# Designing a minibinder against a streptococcal DUF4274 protein

How can a small protein cover a patch of aromatic and aliphatic side chains while also accommodating the glutamates and backbone groups around them? Nonpolar surfaces favor close, dry packing, whereas polar groups need partners to replace the water they lose. A site on a DUF4274 domain-containing protein from Streptococcus poses this problem.

Target sequence: MDAKQLKKLSDILRSESNTEAVKKVKSIMTEDELFVLLDNYNWDNGFEVPEAIINHPNCTLPVALLAFYRADGIRYLFEGEDAFANRL

Starting binder, 74 residues with two helices at the interface: MSKKRRRRRLRNHLIIYRFAQVLVRNMKKERDELKEEEEGDEEEETEIEVLQEVIDILEEPLEKQYEFLEKELQ

Co-folded model of the target and the binder:
């Protein structure tokens, strides 16, 4: 990944708001950029940026799988009602 | 549980449900793309079978989560 790509991803990660970050994600981004952005995303900031990543036209199976894994999707699918009832 | 906390948790479950939907959609897309190749080899046929098996495994719990969410949103 070249310096221009790294700067683009750093700008997204340093965005002051999720609204600003989402706008940047909707720009032209390669599969590799989507993957690296998602891999380095701090989910304490919420789901807005990951949701934008998986809705991007260049989202691929590896990107979608990473998002699902990081969202704790296996627990969600197979523990559904119990996960909802037991989490505060 | 407060109405605000319950609504926030339900929103989060809806979002994660969407991640699961997108995953399955991408698996189906990959499966279909592999099936459309005129020269499928043994490795591609195996990959299609594995993708289909995983899709089948994921769709049942996905349907159950949809039904759970539909009930909770009433």
């Amino acid at each position: 990944m070249d310096a221009k790509q790294l700067k683009k991803l750093s700008d997204i990660l340093r965005s002051e708001s999720n609204t600003e970050a989402v706008k940047k994600v909707k720009s032209i981004m390669t599969e590799d950029e989507l993957f690296v952005l998602l891999d380095n995303y701090n989910w304490d900031n919420g789901f807005e940026v990951p949701e934008a990543i998986i809705n991007h036209p260049n989202c691929t199976l590896p990107v979608a799988l990473l998002a699902f894994y990081r969202a704790d999707g296996i627990r969600y699918l197979f523990e559904g009602e119990d996960a909802f009832a037991n989490r505060l | 549980m407060s109405k605000k906390r319950r609504r926030r948790r339900l929103r989060n479950h809806l979002i994660i449900y969407r991640f699961a939907q997108v995953l399955v959609r991408n698996m189906k897309k990959e499966r279909d793309e592999l099936k459309e190749e005129e020269e499928g080899d043994e490795e591609e046929e195996t990959e299609i079978e594995v993708l289909q098996e995983v899709i089948d495994i994921l769709e049942e719990p996905l349907e159950k989560q949809y039904e759970f969410l539909e009930k909770e949103l009433q």

All structures and effects on binding described here come from computation, not experiment. Each mutant is made from the incumbent, the best design so far, and compared with it.

## Along the first helix

What does H13->V do in the binder's first helix? It is predicted to impair binding. The histidine lies against target Y76, A83 and F84, and its backbone hydrogen-bonds to Y76. Valine keeps the two aromatic neighbors but loses A83 and the hydrogen bond. Its short, branched side chain may fit this helical position poorly. H13 stays.

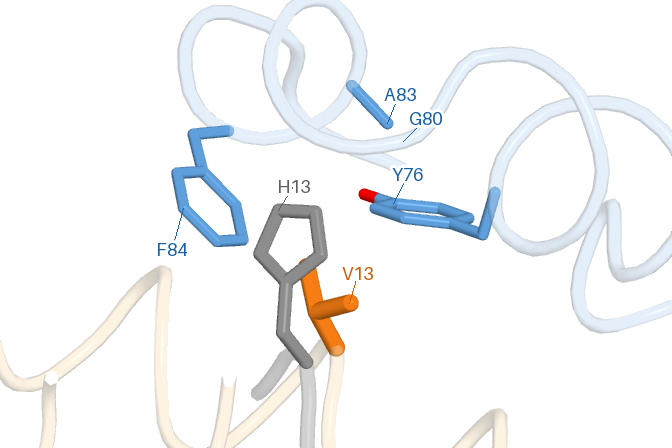
H13->V near target Y76, A83 and F84, with the old side chain gray, the new one orange and target residues blue. The close-ups each come from a single predicted structure, whose polar contacts are dashed; the text counts only contacts that most of the models share.

How does R9->K, one turn earlier, compare? Predicted affinity is about the same, so the incumbent stands. Arginine rests against target F84 and R87 and hydrogen-bonds to both backbones. Lysine keeps the packing and the bond to R87, suggesting that either long, positive side chain can serve.

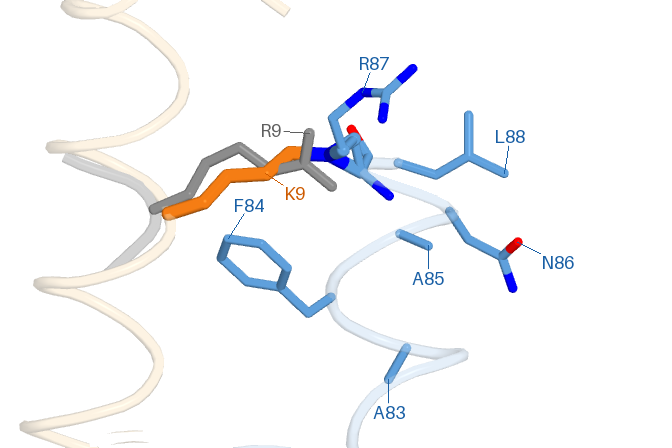
R9->K beside target F84, R87 and L88.

What follows from F19->N, midway along the helix? The result is a large predicted loss, and the mutant is dropped. Phenylalanine sits among target W43, F47, P50, E51, I54 and A71, while asparagine reaches only I54. A small amide probably leaves this largely nonpolar pocket underfilled and is costly to take out of water.

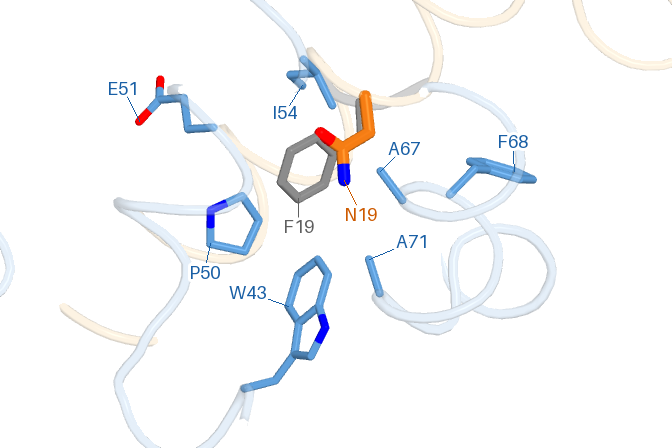
F19->N among target W43, P50, E51, I54 and A71.

## The second helix and its neighbors

Does L51->Y in the binder's second helix make a difference? Predicted binding hardly moves. Leucine only grazes target L61, and tyrosine settles against it. However, binder M27 loses L61 and binder L23 loses target A64, so the larger ring may just trade one contact for others. L51 remains.

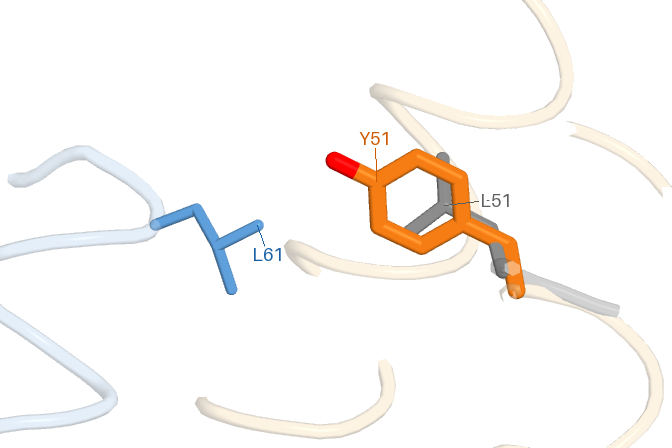
L51->Y next to target L61.

Farther along that helix, how does Q65->V fare? It is expected to reduce affinity and is discarded. Glutamine lies along target Y76, L77 and G80, hydrogen-bonding to the L77 backbone. Valine touches Y76 and F84, but its side chain cannot form hydrogen bonds. This position seems to need length and a polar tip that can reach the target's main chain.

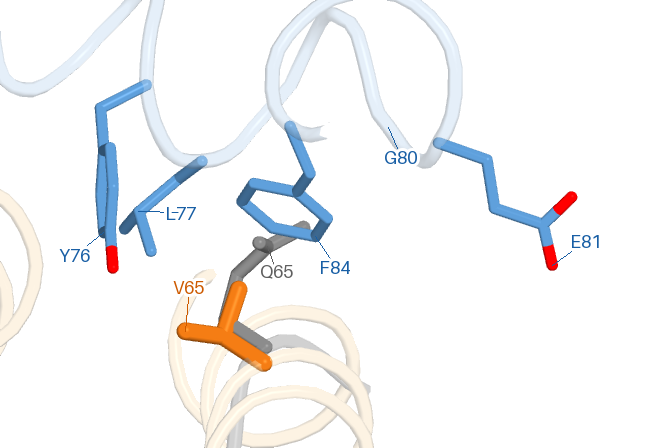
Q65->V near target Y76, L77, G80 and F84.

What happens when the binder takes R5->S, L10->S, H13->R and F68->L together? The combination is predicted to be harmful and is not kept. Position 5 has no stable contact either way. Binder L10 and F68 both lean on target F84, with F68 also meeting E81, and neither replacement holds a steady contact. R13 retains only its packing with target Y76. Uncovering F84 is a plausible cause, though no single substitution can be blamed.

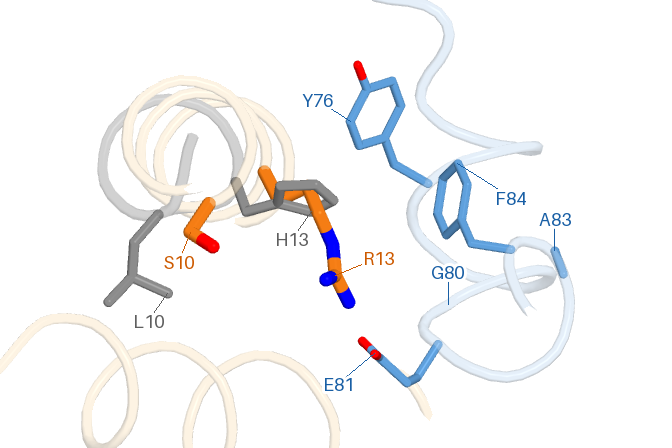
H13->R and L10->S near target Y76, A83 and F84.

Does L58->M change the picture? It is predicted to be harmless but brings no advantage, so L58 stays. Leucine contacts target F78, whereas the more flexible methionine meets target F68 and L77. One set of hydrophobic contacts apparently substitutes for another.

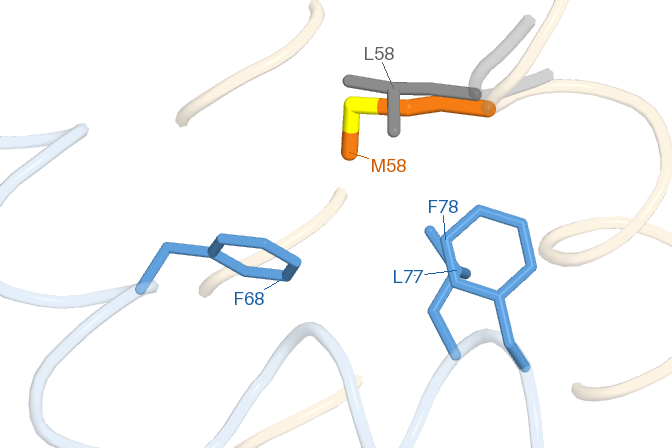
L58->M among target F68, L77 and F78.

## The middle of the first helix

What is the effect of F19->R? Predicted affinity falls sharply, and F19 stays. The mutant cannot be placed reliably on the target, so its contacts are unknown. Arginine might in principle pair with target E51, but the likely obstacle is putting a charge in the pocket that phenylalanine shares with target W43, F47 and I54.

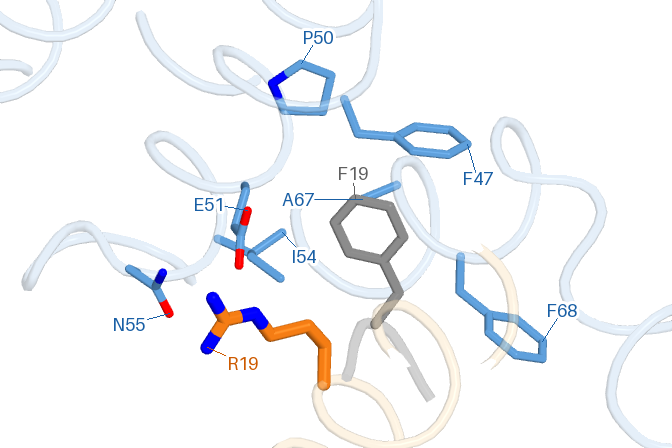
F19->R, with the mutant laid onto the earlier design's pose, near target F47, E51, I54 and F68.

How does the binder respond to Y17->W? Little change in binding is predicted, and the incumbent is retained. Tyrosine rests against target Y76, while tryptophan finds no lasting partner. That suggests this particular ring contact contributes little, or that small rearrangements elsewhere offset its loss.

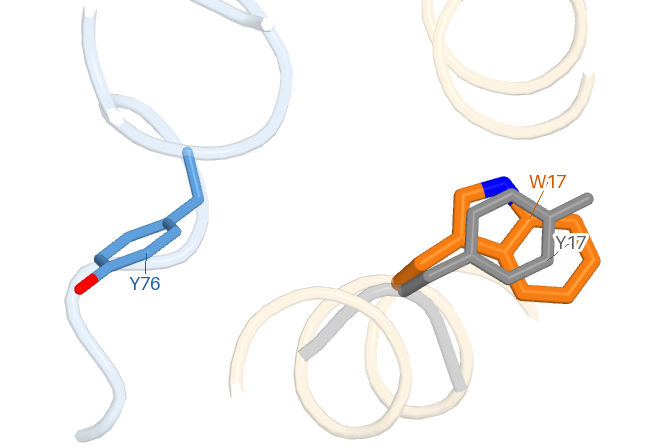
Y17->W beside target Y76.

What does N26->D do? This substitution is predicted to impair binding, so it is set aside. Asparagine touches target L61 and A64, but aspartate keeps only L61, and the salt bridge from binder R18 to target E51 also disappears. The two side chains are similar in size, which points to charge: a carboxylate probably sits poorly against nonpolar residues on an already acidic target.

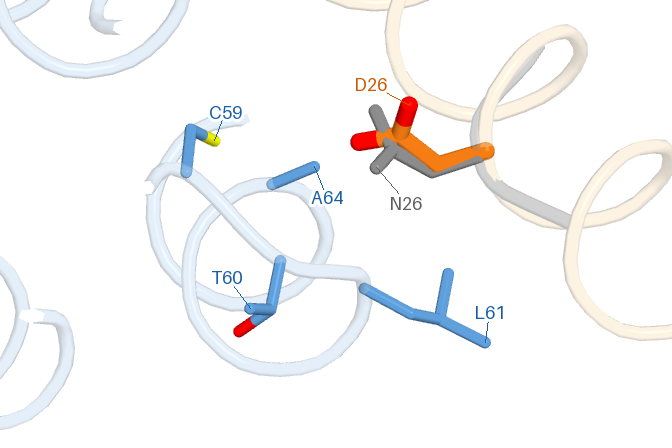
N26->D near target C59, T60, L61 and A64.

And R18->H? Predicted affinity holds roughly steady, leaving R18 in place. Arginine forms a salt bridge with target E51, whereas histidine merely brushes E51 and I54. The bridge appears dispensable, perhaps because water competes well for both charges. Its loss is therefore unlikely to explain the aspartate result alone.

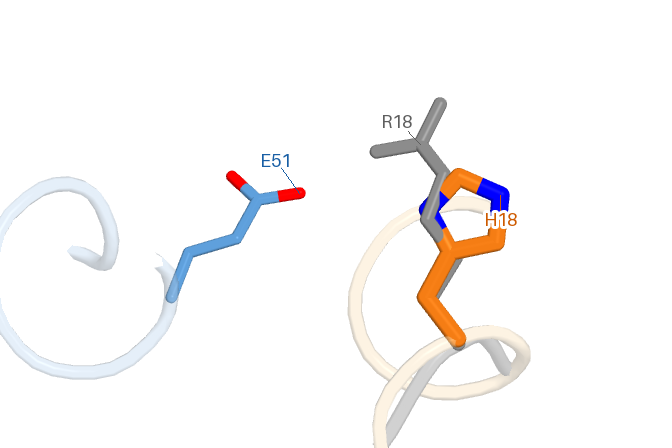
R18->H opposite target E51.

## Around the rim of the site

How does Q65->K turn out? It is predicted to improve binding, and this mutant becomes the incumbent. Lysine preserves glutamine's packing with target Y76 and L77 and hydrogen-bonds to the backbone of Y76 instead of L77. Unlike valine, it offers a long stem with a donor at the tip, and its charge may suit nearby target E79 and E81. Binder R9 loses its contacts with target F84 and R87, as it does with valine, so that shift does not explain their opposite outcomes.

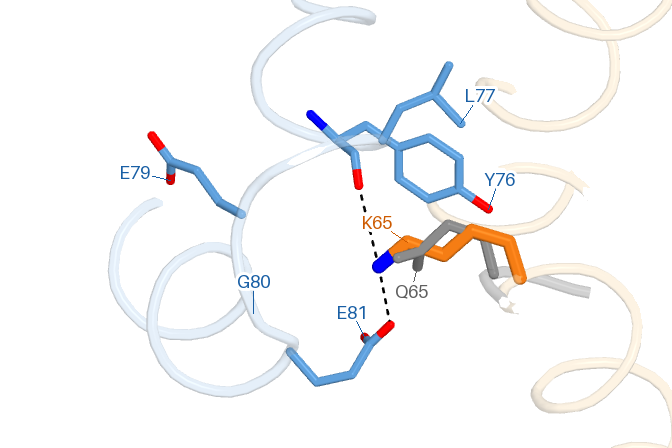
Q65->K near target Y76, L77, E79 and E81.

With K65 present, what does R9->K do? The predicted effect is again neutral, and R9 stays. Arginine now only skims target A85. Lysine contacts target F84, as do binder L10 and F68 in this mutant, but the extra packing apparently adds little.

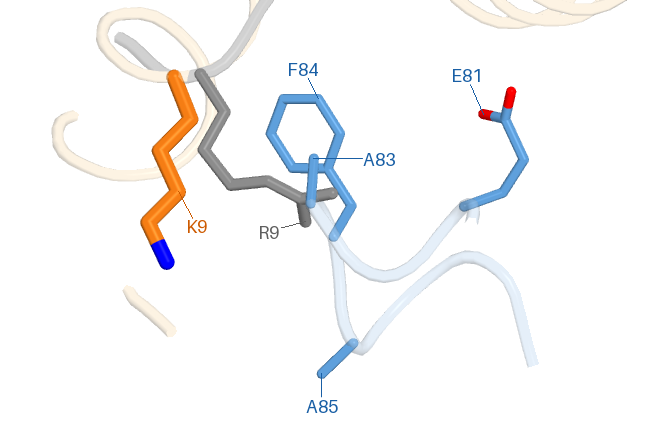
R9->K near target F84 and A85.

What comes of N26->Q? Neither a gain nor a loss is predicted, and it is not adopted here. The longer amide keeps target L61 and A64, adds T60 and hydrogen-bonds to the C59 backbone. Meanwhile binder H13 loses its backbone bond to target Y76, and binder A20 and K65 lose some packing, which may cancel the benefit.

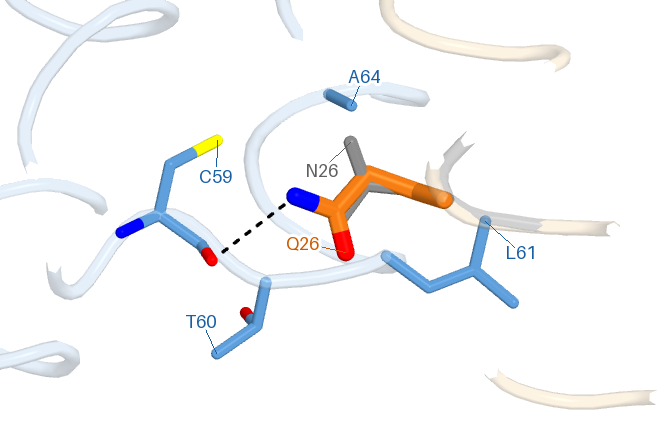
N26->Q among target C59, T60, L61 and A64.

What about I15->S in the first helix? It is expected to enhance affinity and is carried forward alongside K65. Isoleucine lies against target F47. Serine keeps that contact and adds a hydrogen bond to target E51, while binder N12 regains contact with F47. Where an aromatic ring borders a carboxylate, a small hydroxyl side chain seems able to suit both.

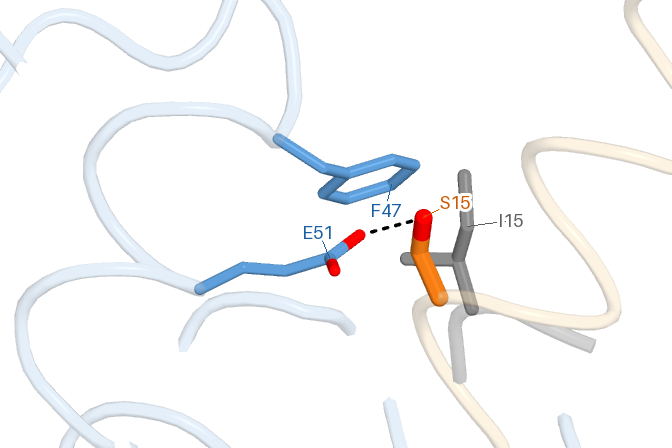
I15->S beside target F47 and E51.

How does N26->W compare with this incumbent? Predicted affinity falls steeply, so N26 remains. Tryptophan contacts target C59, T60 and L61 but gives up asparagine's contact with A64. Binder E30 also loses target L61, and binder A20 loses target L77. Since glutamine is tolerated, the bulky, rigid ring may be nudging the helix out of its seat.

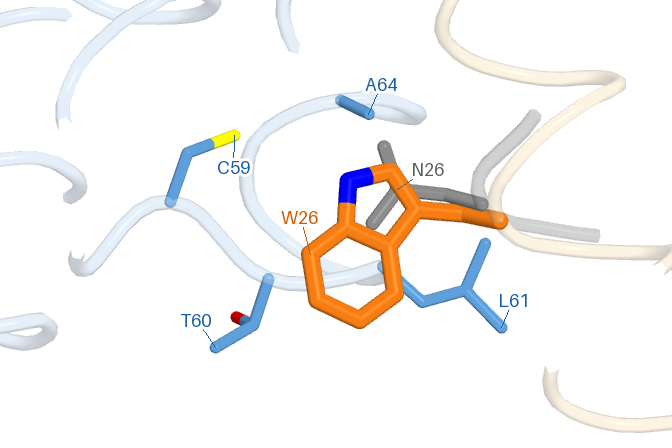
N26->W near target C59, T60, L61 and A64.

What does L62->K do in the second helix? It is predicted to be very harmful and is rejected. Both side chains make only glancing contact with target L77, so their own contacts explain little. Around them, binder A20 and P61 lose L77, and binder L58 shifts from target F78 to target F68. Leucine may support the packing between the binder's helices, which a charge could disturb.

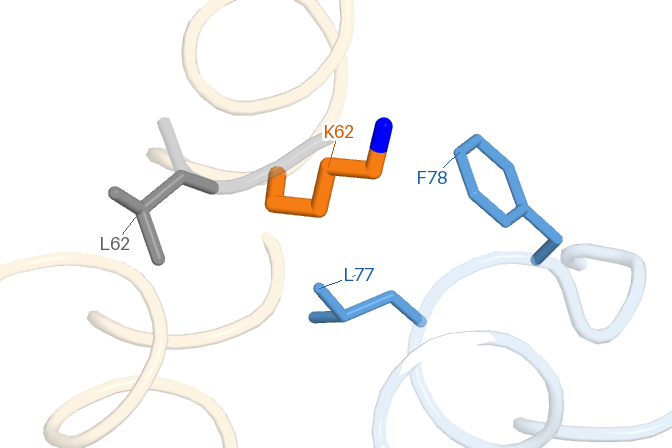
L62->K near target L77 and F78.

## The binding face of the first helix

What results from combining H13->M, Y17->H, F19->I and N26->Q? Together they give a predicted gain, and all are kept. M13 stays against target Y76 without H13's hydrogen bonds, while H17 adds a bond to Y76 that Y17 lacks. I19 retains target W43, I54 and A67 and gains target F68, giving up F47, P50, E51 and A71. Unlike asparagine or arginine, it keeps the pocket's occupant hydrophobic.

Q26 again reaches target T60 and the C59 backbone, and binder K65 adds a bond to the target's E79 backbone. No substitution can be credited individually. Only N26->Q has been tried alone, with no clear predicted effect on an earlier incumbent.

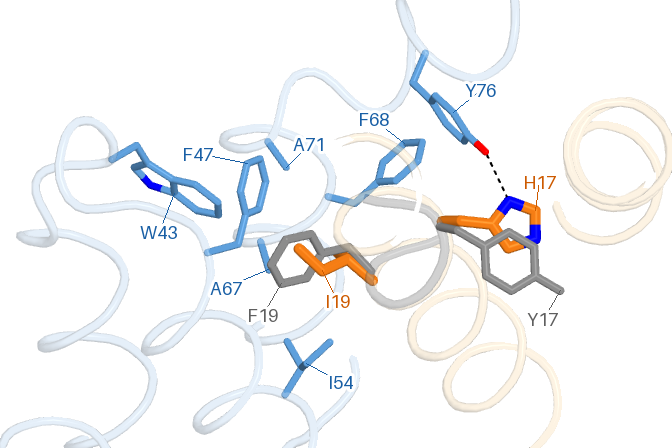
F19->I and Y17->H with target W43, I54, A67, F68 and Y76.

## The interface as a whole

This last mutant is the overall best. It carries H13->M, I15->S, Y17->H, F19->I, N26->Q and Q65->K. Its modelled interface is confident, and it is predicted to bind far better than the starting design.

Final sequence: MSKKRRRRRLRNMLSIHRIAQVLVRQMKKERDELKEEEEGDEEEETEIEVLQEVIDILEEPLEKKYEFLEKELQ

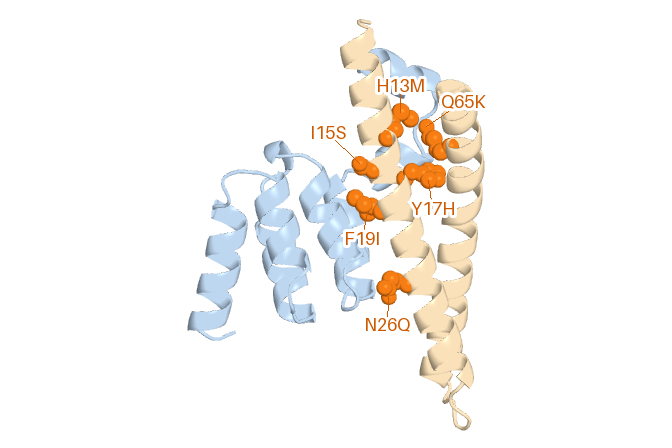
The whole final complex, with the target pale blue, the binder pale orange and side chains that differ from the start as orange spheres.

What does this target want from a binder? The predictions favor a hydrophobic center, with phenylalanine or, in the final combination, isoleucine at binder position 19, facing target W43 and I54. Binder I16, A20, V22 and L23 extend that nonpolar face, although they are never varied. On the second helix, binder L58, P61 and L62 cover target L77 and F78, with methionine tolerated at 58.

At the edges, the predictions favor well-placed polar groups: serine at binder position 15 for target E51, lysine at 65 for the backbone of target Y76 and E79, and a neutral amide at 26 beside target L61 and A64. Binder positions 9, 17, 18 and 51 accept the alternatives tried with little predicted effect.

The predictions disfavor asparagine or arginine at binder position 19, aspartate or tryptophan at 26, lysine at 62, and short, branched valine at 13 or 65. Throughout, they reward matching each side chain's size and polarity to its surroundings more consistently than simply adding contacts.